Antibody side chains at the surface of an Enterococcus rhodanese domain-containing protein

The surface this antibody Fv covers is formed mainly by loops and helix edges of a rhodanese domain-containing protein from Enterococcus, together with the C-terminal end of the sequence shown. All structures and binding effects here come from computation rather than measurement, so they may be mistaken.

Target sequence: MFESISTPDFETLYTNKELNVIDIRETNSYLQGHLAHSISLPVTVLPNMLQKLNKAKTYHIISYSGRRSEVIASFMATKGFHAVHVIGGIKQLSKDF

Starting Fv: VH: EVQLLESGGGLVQPGGSLRLSCAASGFTFSDYYMSWVRQAPGKGLEWVSSIRRDSSTTYYADSVKGRFTISRDNSKNTLYLQMNSLRAEDTAVYYCARLPGLWVTPNDDAGVWGQGTTVTVSS VL: QAVLTQPASLSASPGASASLTCTLRSGIDVGNYNIYWYQQKPGSPPQYLLRYHSDLDKQQGSGVPSRFSGSKDASANAGILLISGLQSEDEADYYCMIVQRNRAVFGGGTKLTVL

The prefixes H: and L: mark the binder's heavy and light chains, and unprefixed residues belong to the target. Numbering is sequential along each chain. Each variant is made from, and compared with, the best design so far, called the parent sequence.

1. The first variant combines H:R52W and H:L102W. H:Arg52 forms a salt bridge with Asp96 and hydrogen-bonds to the backbone of Asp96 and Phe97, while H:Leu102 rests against Tyr14 and Phe97. If we introduce both swaps, we see looser predicted binding. H:Trp102 also reaches Glu11 and Leu35, but H:Trp52 keeps only packing against Asp96. Either lost polar contacts or added bulk could be responsible.

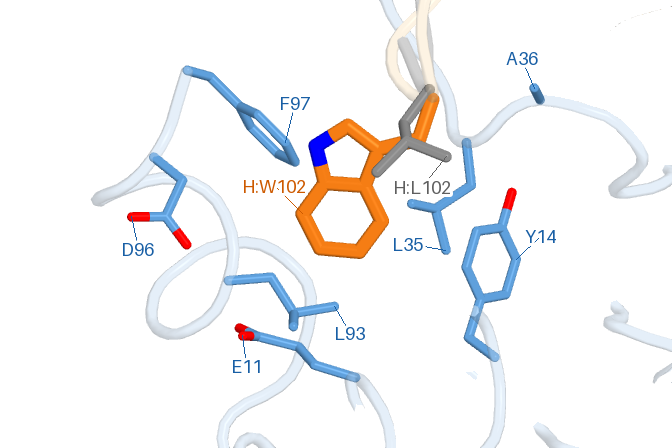
H:L102W near Glu11, Tyr14, Leu35 and Phe97, with the old side chain gray, the new one orange and target residues blue. These views use one predicted model apiece and draw its polar contacts as dashes; the text counts only contacts that most of the models share.

2. This variant carries H:V104I and L:R101Y. H:Val104 lies against His34 and Ala36, and L:Arg101 runs along Thr15, Asn16 and Lys17. We try the pair, and modelled binding rises, so both enter the parent sequence. H:Ile104 keeps valine's contacts, including a backbone hydrogen bond with His34, and L:Tyr101 extends to Glu18. Either may cover the surface more fully.

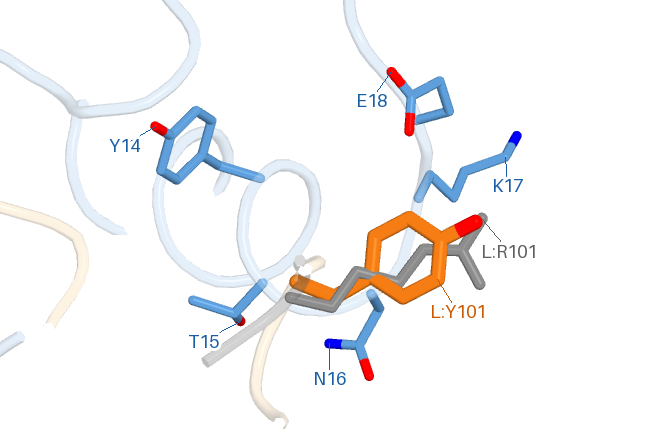
L:R101Y beside the target stretch from Tyr14 to Glu18.

3. Next come H:W103S and H:P106M in CDR-H3. H:Trp103 sits among Gly33, His34, Leu35, Ile90 and Lys95, and H:Pro106 meets Gln32. Predicted affinity shows a steep decline from the parent sequence. The variant cannot be placed reliably on the target, so its contacts are unknown, though losing the large indole ring is a plausible cause.

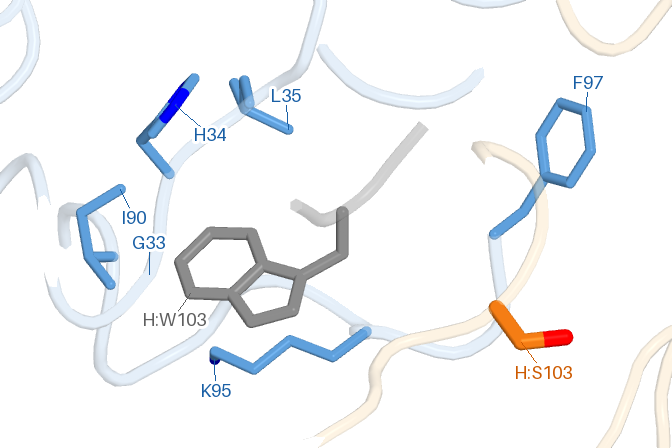
H:W103S laid onto the parent's pose, near His34, Leu35 and Ile90.

4. Here H:W103S stands alone, replacing the ring that spans the His34 loop, Ile90 and Lys95. Under this swap, computed affinity moves far downward, again without a dependable pose. The proline swap is therefore unnecessary for a large loss. Serine is probably too small and polar to fill the tryptophan's place.

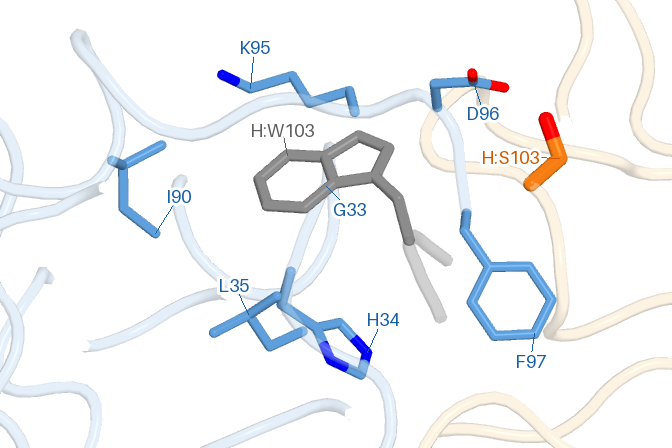
H:W103S superimposed on the parent's pose, among Gly33, His34, Ile90 and Lys95.

5. H:R52L changes a CDR-H2 arginine that, in the current parent, only leans against Asp96. If we introduce it, predicted binding stays about level, and the parent is retained. Leucine leans against Asp96 too, suggesting that a positive charge here is dispensable in this background.

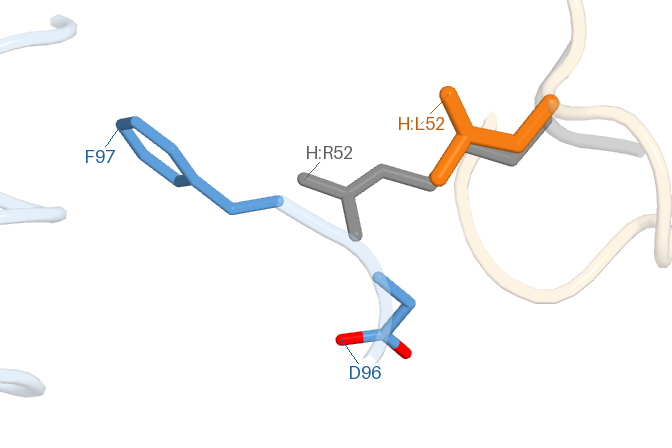
H:R52L near Asp96 and Phe97, with the old binder laid onto the new pose.

6. H:W103Y and L:Y101K alter the ring between the His34 loop and Ile90 and the ring along Thr15 to Glu18. We try them together, and modelled binding drops sharply. H:Tyr103 retains Gly33, His34 and Ile90 but exchanges Leu35 and Lys95 for packing against Ser94 and Phe97. L:Lys101 merely grazes Thr15 and Asn16, and H:Arg53 loses its hold on Asp96. Poorer packing at either edited site may contribute.

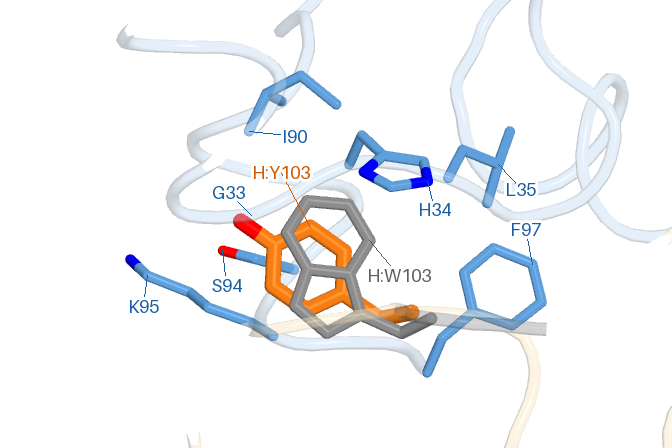
H:W103Y among His34, Leu35, Ile90, Ser94 and Phe97.

7. H:W103T puts a short, branched side chain where tryptophan contacts the His34 loop, Ile90 and Lys95. The affinity prediction is a large decline from the parent sequence, and no trustworthy pose emerges. Threonine's extra methyl group, relative to serine, apparently cannot replace a broad aromatic face.

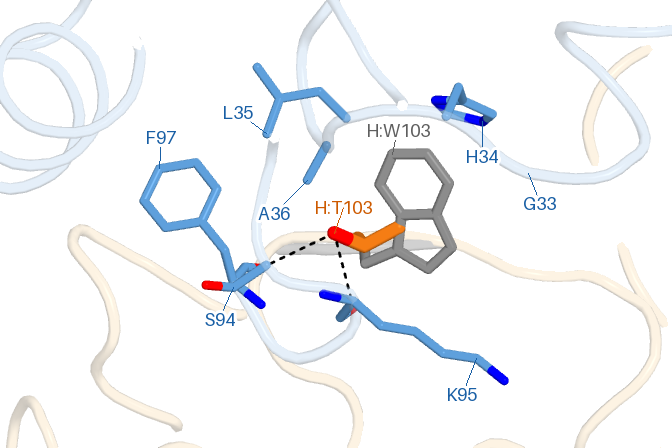
H:W103T with Gly33 to Ala36, Lys95 and Phe97.

8. This variant pairs H:G101V with L:Q100L. H:Gly101 brushes Ala36 and Phe97, and L:Gln100 lightly contacts Glu18 and His37. Under these swaps, predicted affinity moves downward. H:Val101 only skims Ala36, L:Leu100 makes no lasting contact, and H:Arg53 lets go of Asp96. The added hydrophobic groups find little to bury against and may shift the neighboring loops.

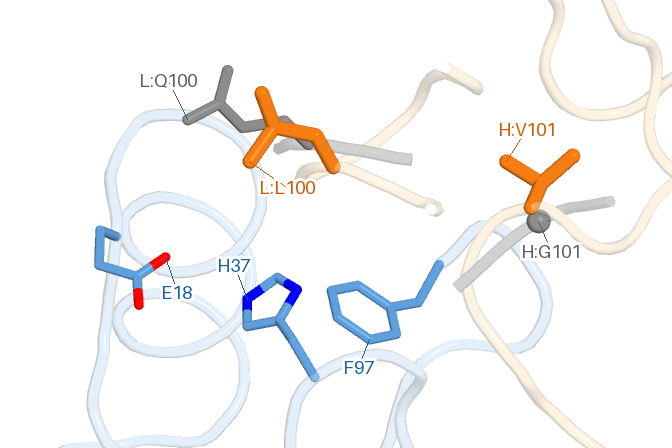
H:G101V and L:Q100L with Glu18, His37 and Phe97.

9. H:I104V restores the starting residue against His34 and Ala36, while L:L56Y replaces a leucine at the fringe of Leu31. If we introduce both, we see looser binding in the model. The new residues keep the same contacts, although backbone hydrogen bonds from H:Leu102 to Phe97 and L:Val99 to His37 disappear. The contacts do not reveal which swap matters.

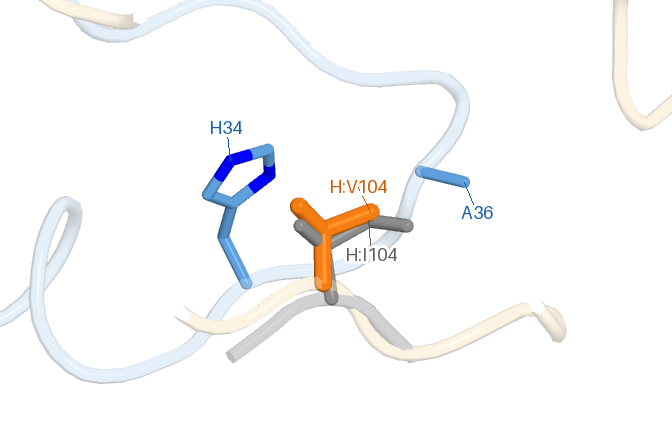
H:I104V beside His34 and Ala36.

10. H:R53T accompanies H:W103T. H:Arg53 forms a salt bridge with Asp96, and H:Trp103 lies between the His34 loop and Ile90. We try both, and computed binding falls steeply, with no reliable placement of the binder. Since H:W103T alone gives a large loss, this variant says little about H:Arg53.

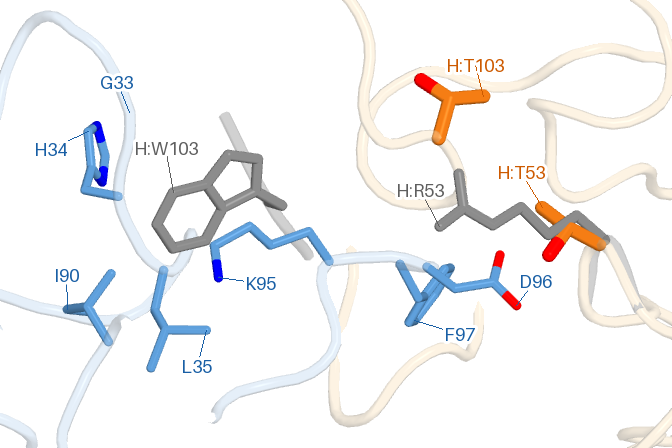
H:W103T and H:R53T laid onto the parent's pose, near His34, Ile90 and Asp96.

11. L:N32R lengthens a CDR-L1 residue that has only faint contact with Leu19, Asn20 and Ala36 to Ile39. Predicted affinity shows an improvement over the parent sequence, and the swap is carried forward. L:Arg32 hydrogen-bonds to Asn20 and lies against Ile39, while H:Arg52 regains its Asp96 salt bridge. Arginine's reach seems to outweigh any repulsion from nearby Lys57.

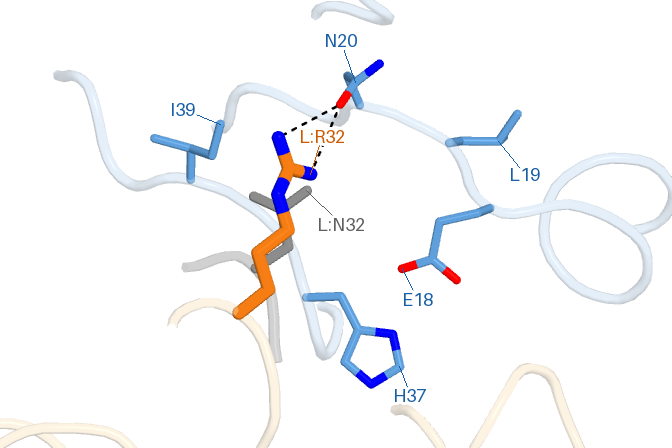
L:N32R near Leu19, Asn20, His37 and Ile39.

12. H:D31S and L:N34D change an aspartate with no persistent target contact and an asparagine that just reaches Ala36. Under these swaps, computed affinity moves upward, and both join the parent sequence. H:Ser31 still lacks a partner, and L:Asp34 only brushes Ala36 and His37, which explains little. The effect may be indirect, as H:Arg52 gains a hydrogen bond to the Asp96 backbone and L:Asn102 gains one to Asn16.

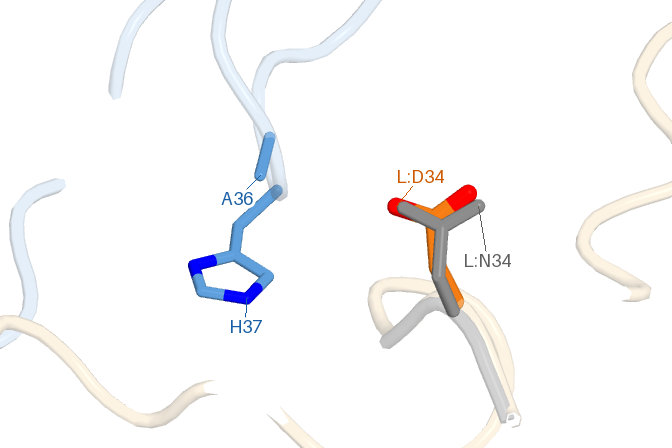
L:N34D beside Ala36 and His37.

13. H:L102G removes the side chain nestled against Tyr14, Ala36 and Phe97. If we introduce it, we see looser predicted binding. Glycine preserves the backbone hydrogen bonds with Ala36 and Phe97 but none of the packing. The loss probably reflects reduced hydrophobic burial, perhaps with greater loop flexibility.

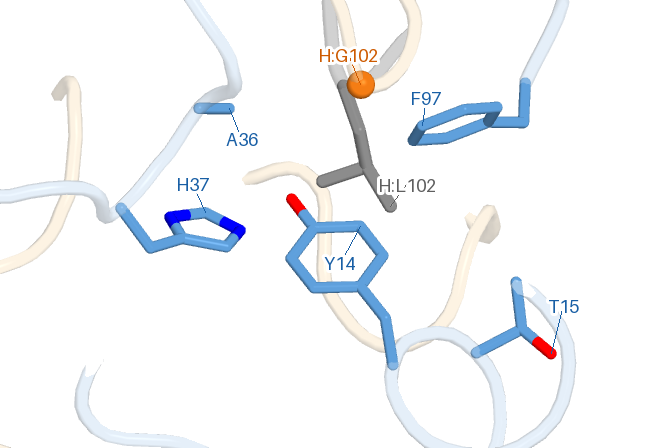
H:L102G among Tyr14, Ala36 and Phe97.

14. H:R52K is combined with H:W103L. H:Arg52 now forms salt bridges with Glu11 and Asp96, and H:Trp103 still spans the His34 loop, Ile90 and Lys95. We try the pair, and modelled binding drops greatly. H:Lys52 keeps the bridge to Glu11 only, H:Leu103 loses Gly33, Leu35 and Lys95, and H:Arg53 parts from Asp96. Conserving charge and hydrophobicity appears insufficient when the shapes change.

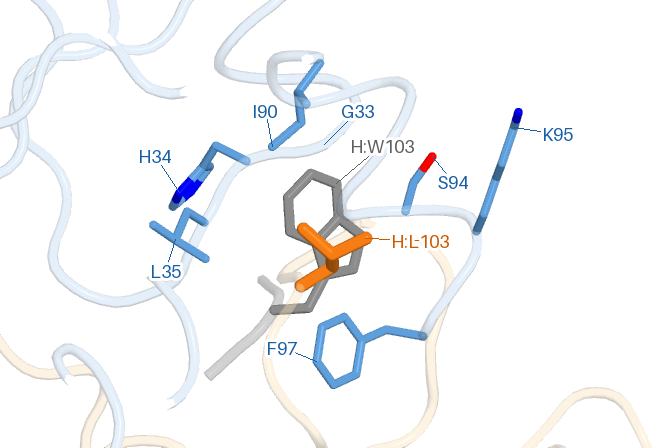
H:W103L with Gly33, His34, Leu35, Ile90 and Lys95.

15. H:R53Y replaces the arginine that pairs with Asp96 and hydrogen-bonds to the Ser94 backbone. Predicted affinity shows a large decline from the parent sequence. Tyrosine rests against Asp96 and Phe97 and bonds to the backbone of Lys95 and Asp96. These contacts apparently cannot compensate for the salt bridge, which a neutral ring cannot form.

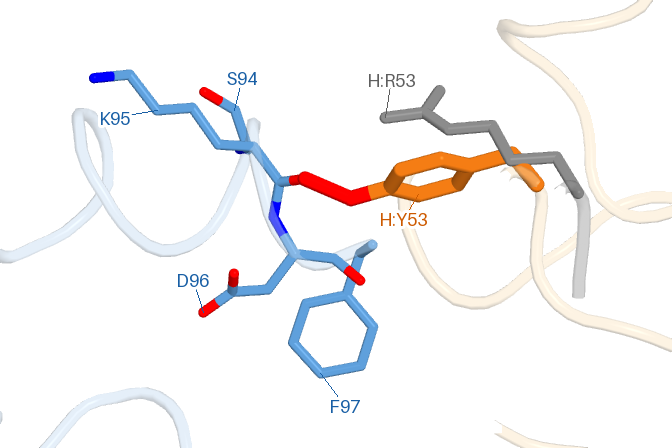
H:R53Y beside the target stretch from Ser94 to Phe97.

16. H:I104N and L:Y101R replace the isoleucine on His34 and Ala36 and the tyrosine along Thr15 to Lys17. Under these swaps, expected affinity moves far downward. H:Asn104 keeps its backbone bond with His34 but loses Ala36, as does the H:Leu102 side chain, and L:Arg101 lacks the packing against Lys17. Reduced packing is a likely cause, though neither swap is isolated.

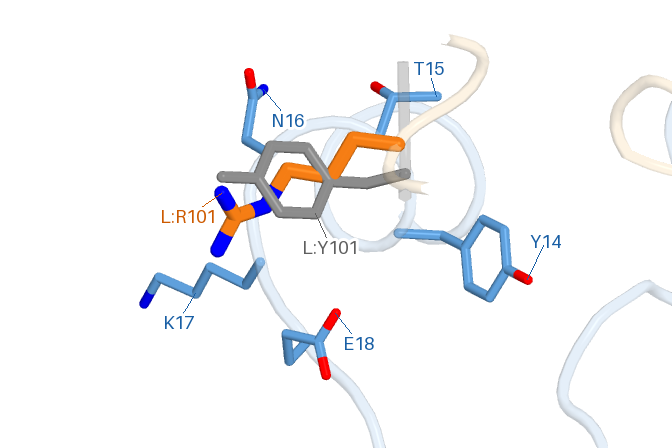
L:Y101R near Thr15, Asn16 and Lys17.

The best design is variant 12, which carries H:D31S, H:V104I, L:N32R, L:N34D and L:R101Y. It is predicted to bind far better than the starting Fv, and its interface is modelled with confidence.

Final Fv: VH: EVQLLESGGGLVQPGGSLRLSCAASGFTFSSYYMSWVRQAPGKGLEWVSSIRRDSSTTYYADSVKGRFTISRDNSKNTLYLQMNSLRAEDTAVYYCARLPGLWITPNDDAGVWGQGTTVTVSS VL: QAVLTQPASLSASPGASASLTCTLRSGIDVGRYDIYWYQQKPGSPPQYLLRYHSDLDKQQGSGVPSRFSGSKDASANAGILLISGLQSEDEADYYCMIVQYNRAVFGGGTKLTVL

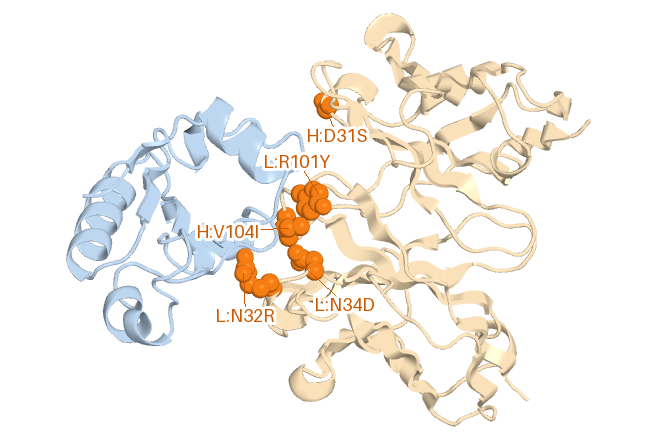
The whole final complex, with the target pale blue, the binder pale orange and side chains that differ from the start as orange spheres.

For this target, the predictions favor a hydrophobic CDR-H3 whose backbone pairs with His34 and Ala36. H:Trp103 supplies a broad ring between the His34 loop and Ile90, and H:Leu102 packs against Tyr14 and Phe97. Beside them, the predictions favor the positive H:Arg53 opposite Asp96, whereas H:Arg52 tolerates leucine in the one background tested. In the light chain, the long L:Arg32 is preferred for reaching Asn20 and Ile39. H:Ile104 with L:Tyr101, and H:Ser31 with L:Asp34, are favored as pairs, with individual contributions unresolved.

The clearest changes to avoid are small polar residues in place of H:Trp103, tyrosine in place of H:Arg53 and glycine in place of H:Leu102. Tyrosine or leucine at H:103, tryptophan at H:102 and asparagine at H:104 also accompany weaker predicted binding, although each is tested only alongside another swap.